Side-chain swaps in a minibinder against an XkdN-like protein

The target was an XkdN-like protein from Bacillota: MSKLMTFLMENPAASIETEELIISSRLKDEKGNLLKAKIKPMTSKEYNRYQKDSTKIGKKGSVSFDSNEYQMNVIINHTVDPDFRDATTISQAGVVTPEQLVNKLLLPGEVNELAKGIQQISGFDDSIDELRDQAKKS

The starting design was an 83-residue helical minibinder: SEEEEEEEEEEEEALSLVAKSLALLFDTQLFASDYKNQEKKKEFVEKFRKKLEELAEEINPKDKKVAKNLEKQIEKLLEEVLQ

Its first helix formed most of the interface. Binder Leu15, Val18 and Leu22 covered a strand surface made of target Thr55, Ile57, Val63 and Phe65. Further along, binder Phe26 and Asp27 met target Tyr70, while binder Glu12 and Asp34 formed salt bridges with target Lys52 and Lys116. The binder's third helix lay beside target Gly61 and Val63.

All structures, and all verdicts on whether binding rose, fell or held, came from computation rather than experiment. Each mutant was compared with the reference, the best design up to that point.

1. The mutant E12D, K20R, F31V, F44R was predicted to be strongly deleterious. It had no reliable pose, so its contacts could not be read. Shortening binder Glu12 may have strained the salt bridge to target Lys52, and valine offered less surface than Phe31 for target Lys116.

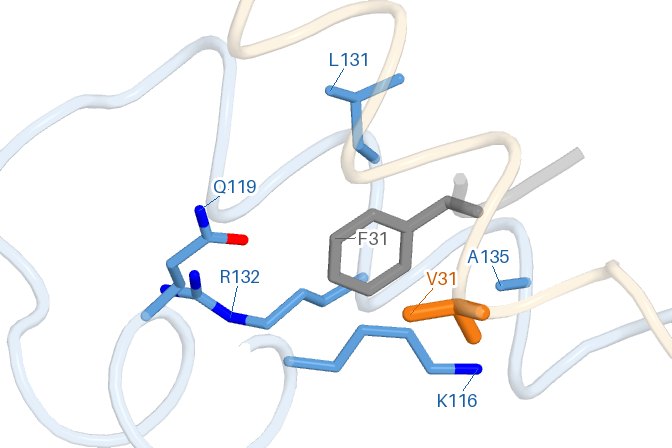
F31V, laid onto the earlier pose near target Lys116 and Gln119, with the old side chain gray, the new one orange and target residues blue. The close-ups each come from a single predicted structure, whose polar contacts are dashed; the text counts only contacts that most of the models share.

2. Combining V18I, K20E, F44N and V66I scored far below the reference, with no dependable placement. Binder Val18 had rested on target Ile57 and Val63, and binder Val66 on target Gly61. Larger side chains might have crowded these strands, though the other swaps could also have been responsible.

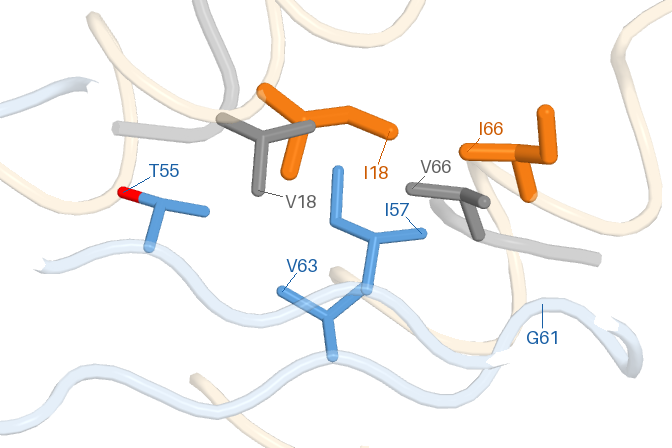
V18I and V66I beside target Thr55, Ile57, Gly61 and Val63.

3. F26Y with N69L was predicted to be very harmful. Binder Tyr26 kept most of the ring's packing and hydrogen-bonded to target Gln71. Leucine, however, could not replace binder Asn69's hydrogen bond to the backbone of target Gly61. Binder Val18 and Val66 also lost packing, suggesting a looser hold on the strands.

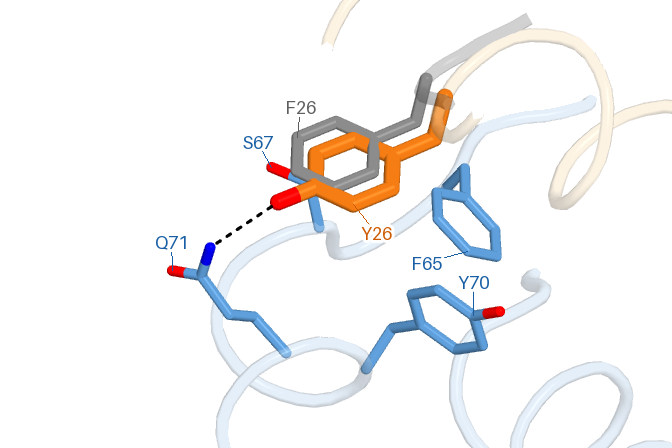
F26Y among target Phe65, Ser67, Tyr70 and Gln71.

4. The pair A23G and F26H was predicted to be beneficial and became the reference. Binder His26 still packed against target Phe65 and Tyr70, and added a hydrogen bond to Ser67. Binder Gly23 gave up most of alanine's contact. A smaller, polar ring plausibly suited this partly polar site, but the two swaps were not separated.

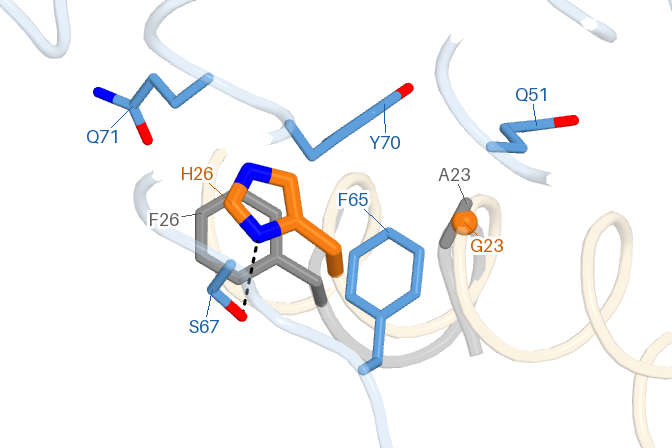
F26H and A23G near target Gln51, Phe65, Ser67 and Tyr70.

5. Together, L15V, K20Y, K65R and L70V scored far below the reference. No trustworthy pose emerged. Binder Leu15 had covered target Thr55 and Ile57, and valine, being shorter and less favorable in helices, may have served poorly there.

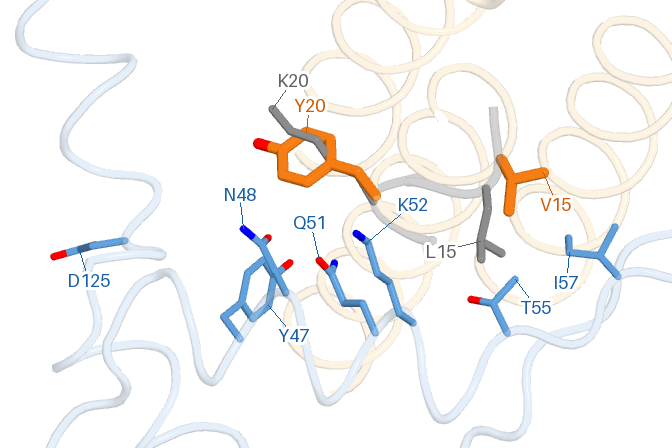
L15V and K20Y near target Gln51, Lys52, Thr55 and Ile57.

6. A strongly deleterious effect was predicted for L15M, H26L, K47G and K65L. The binder could not be placed with confidence. Leucine could not supply binder His26's hydrogen bond to target Ser67, and glycine may have destabilized the second helix.

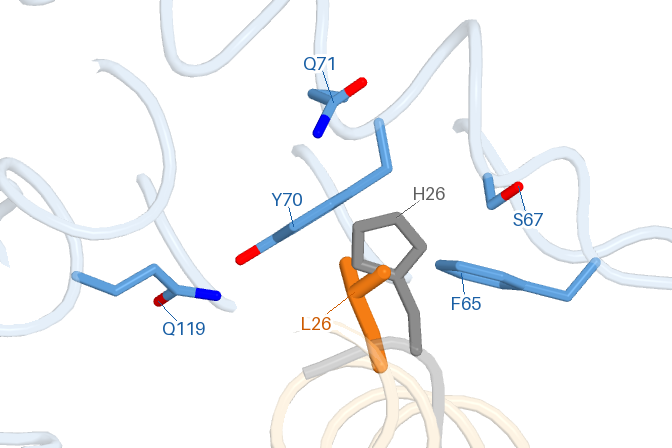
H26L beside target Phe65, Ser67 and Tyr70.

7. The mutant S33E, K47R, F48M, N69D was predicted to be neutral and was not kept. Binder Arg47 gained a salt bridge to target Glu130 as position 48 lost its packing there. Binder Asp69 hydrogen-bonded to the backbone of target Val63, whereas asparagine had used Lys60 and Gly61. The gains and losses seemed to cancel.

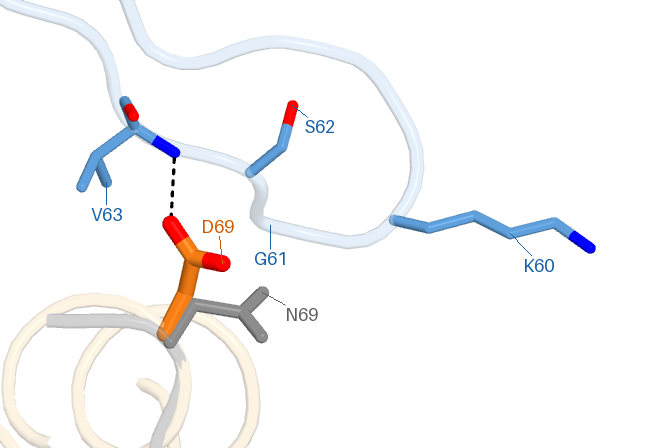
N69D alongside target Lys60, Gly61, Ser62 and Val63.

8. E7K, S21A and Q38P together scored above the reference and were carried forward. None of these positions steadily touched the target, before or after, so direct contacts did not explain the gain. Elsewhere, binder Lys51 formed a salt bridge with target Glu130.

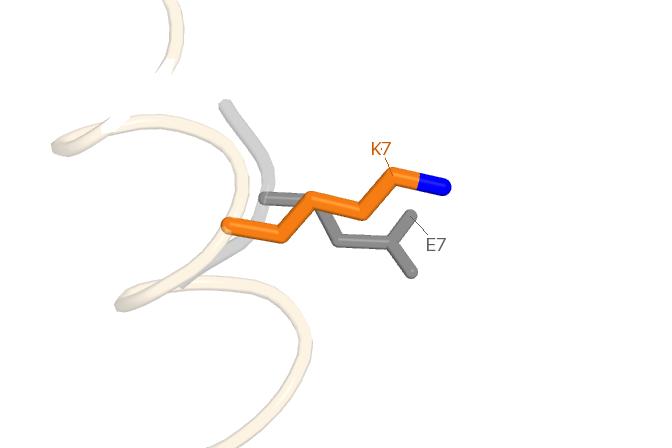
E7K, with no target residue close enough to draw.

9. S16D with K20Q was predicted to be harmless, leaving the reference unchanged. Binder Asp16 turned serine's hydrogen bond with target Lys52 into a salt bridge, while position 20 still only grazed the target. Binder Phe31 and Tyr35 lost contacts with target Leu131 and Gln134 respectively, perhaps offsetting the new charge pair.

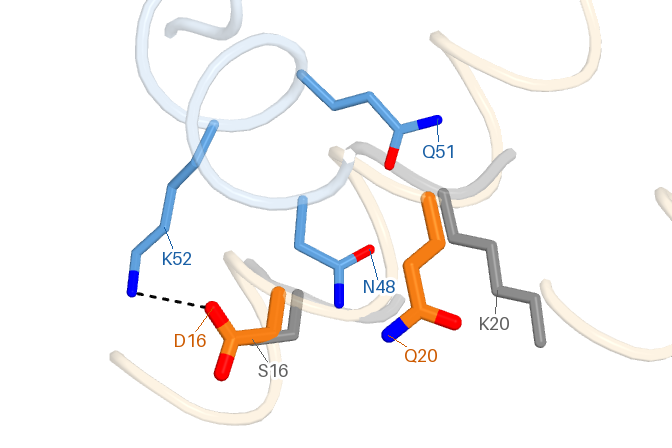
S16D and K20Q near target Asn48, Gln51 and Lys52.

10. The combination A14L, S16D, K20Q, L77G was predicted to be helpful and became the reference. Binder Leu14 reached target Ile57, which alanine had not, and binder Asp16 again paired with target Lys52. Since S16D and K20Q alone had been neutral, the gain probably required A14L, L77G or both. Added hydrophobic packing was the more obvious explanation, as position 77 made no lasting target contact.

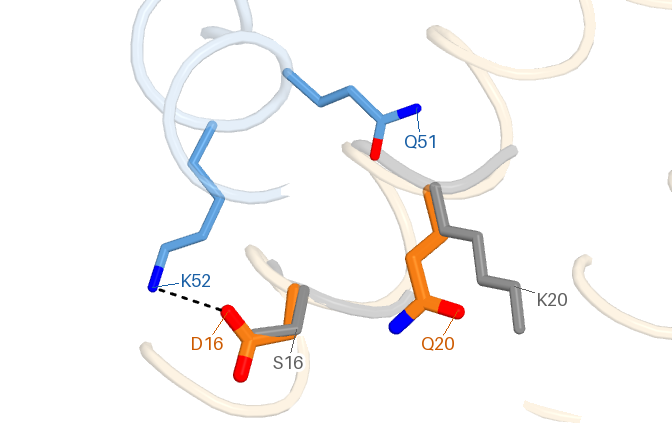
S16D and K20Q beside target Gln51 and Lys52.

11. For D27S with S33K the prediction was neutral, and neither swap was retained. Binder Ser27 kept aspartate's hydrogen bond to target Gln119 but lost those to Tyr47 and Tyr70. Binder Lys33 made no steady contact. The tyrosine bonds appeared dispensable, although new contacts elsewhere may have compensated.

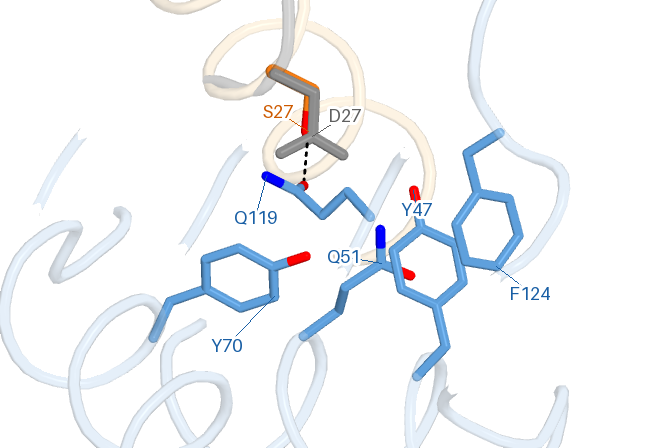
D27S near target Tyr47, Tyr70 and Gln119.

12. The mutant Q20N, L24F, F31L, V66T scored below the reference. Binder Phe31 had spanned target Lys116, Gln119 and Gln120, whereas leucine packed on Gln120 and Phe124. Binder Thr66 only brushed target Gly61, where valine had packed. Either change could have contributed, while positions 20 and 24 stayed peripheral.

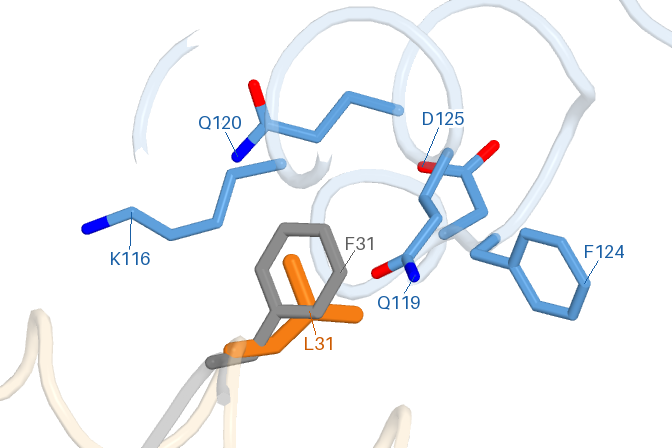
F31L near target Lys116, Gln119, Gln120 and Phe124.

13. H26V with F31S was predicted to be harmful. Binder Val26 still met target Phe65 and Tyr70 but lost histidine's packing and hydrogen bond at Ser67. Binder Ser31 kept none of phenylalanine's contacts. Both smaller side chains apparently left useful surface uncovered.

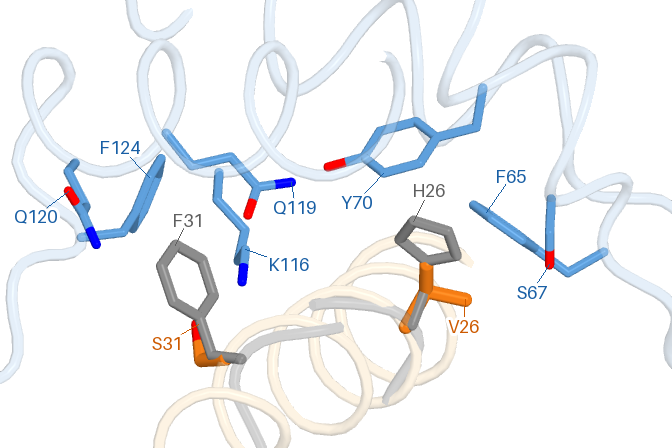
H26V and F31S near target Phe65, Ser67, Tyr70 and Lys116.

14. Pairing H26F with V66G scored far below the reference. Binder Phe26 regained packing on target Gln71 but lacked the Ser67 hydrogen bond. Binder Gly66 lost touch with target Gly61, and binder Leu14 and Val18 came off target Ile57. This suggested that Val66 helped seat the binder on the strands.

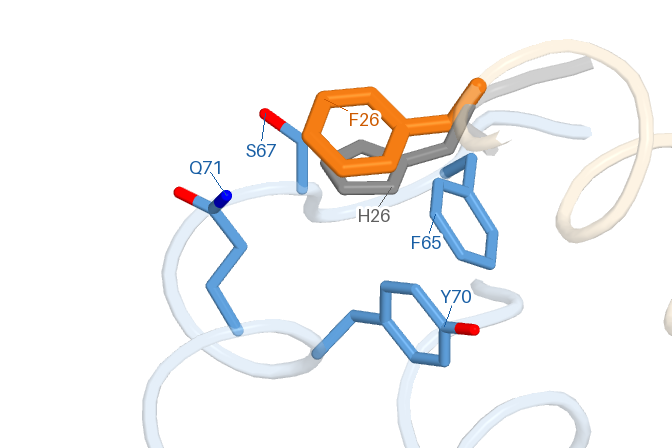
H26F among target Phe65, Ser67, Tyr70 and Gln71.

15. D16S and Q73T were jointly predicted to be neutral, so the reference stood. Binder Ser16 gave up the salt bridge to target Lys52, and the shorter binder Thr73 lost glutamine's hydrogen bond to the backbone of target Val63. Neither interaction seemed essential.

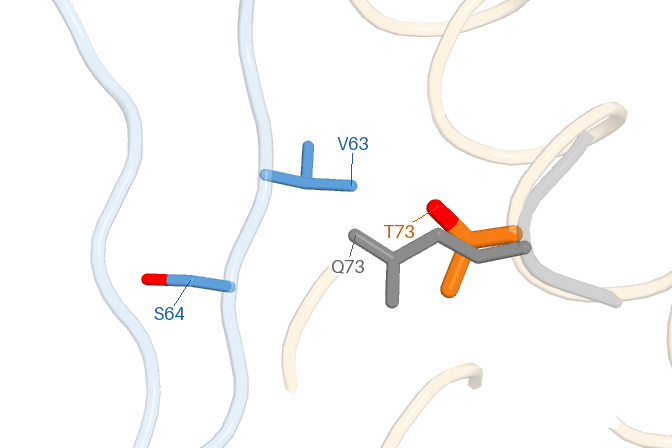
Q73T beside target Val63 and Ser64.

16. G23D with V66I was predicted to be deleterious. Where glycine had hardly made contact, binder Asp23 hydrogen-bonded to target Tyr47, Gln51 and Tyr70. Binder Ile66 reached target Ile57, but binder Leu14 and Leu15 lost it. The added bulk may have displaced the first helix, and burying a charge could also have been costly.

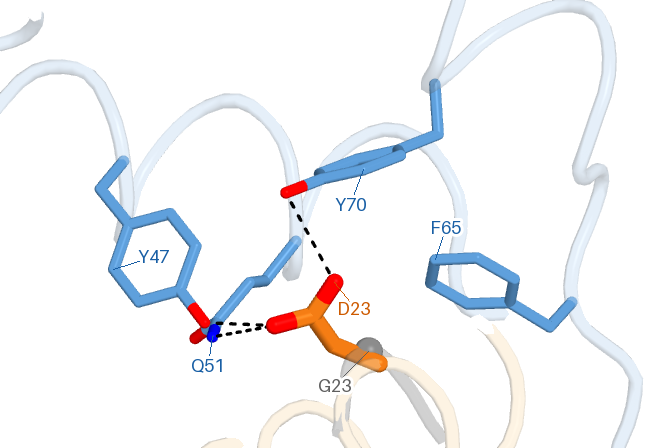
G23D among target Tyr47, Gln51, Phe65 and Tyr70.

17. The mutant G23F, H26F, D34S, F48K scored below the reference. Binder Phe23 packed widely, including on target Tyr47 and Tyr70, but binder Asp27 lost its hydrogen bonds to both. Binder Phe26 lacked the bond to target Ser67, and binder Ser34 replaced the salt bridge to target Lys116 with a hydrogen bond. A new salt bridge from binder Lys48 to target Asp126 evidently did not compensate.

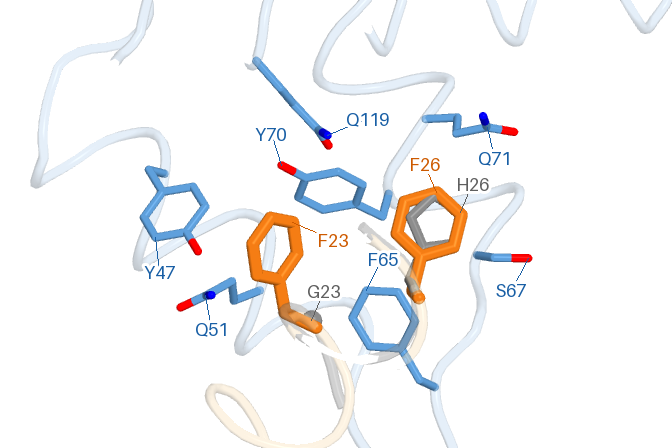
H26F and G23F near target Tyr47, Phe65, Ser67 and Tyr70.

The best design overall was mutant 10, which scored far above the start with a confidently predicted interface. It carried E7K, A14L, S16D, K20Q, S21A, A23G, F26H, Q38P and L77G: SEEEEEKEEEEEELLDLVAQALGLLHDTQLFASDYKNPEKKKEFVEKFRKKLEELAEEINPKDKKVAKNLEKQIEKGLEEVLQ

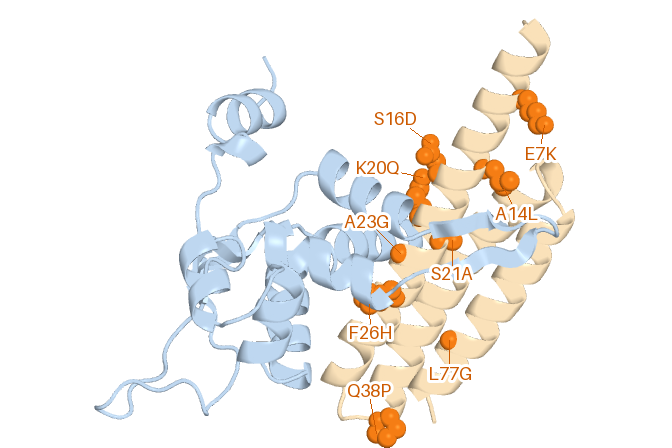
The final complex, with the target pale blue, the binder pale orange and side chains that differ from the start as orange spheres.

The predictions favored aliphatic side chains at binder positions 14, 15, 18 and 22, covering target Thr55, Ile57, Val63 and Phe65. Beside them, they favored binder Val66 against target Gly61 and a polar residue at 69 able to bond to the target backbone. In the center, the preferred pairing was binder Gly23 with His26, whose ring packed on target Phe65 and Tyr70 while bonding to Ser67. Binder Leu30 and the aromatic Phe31 covered target Lys116. Acidic binder residues at 12, 16 and 34 complemented target Lys52 and Lys116, although positions 16, 27 and 73 tolerated smaller polar residues.

Designs were predicted to fare worse when they carried a larger residue at 23, replaced His26 or Val66, shrank Phe31 or put leucine at 69. Because swaps always came in groups, these preferences remained inferences. Extra contacts did not reliably help, and packing on the target's strands was often lost in the lower-scoring mutants.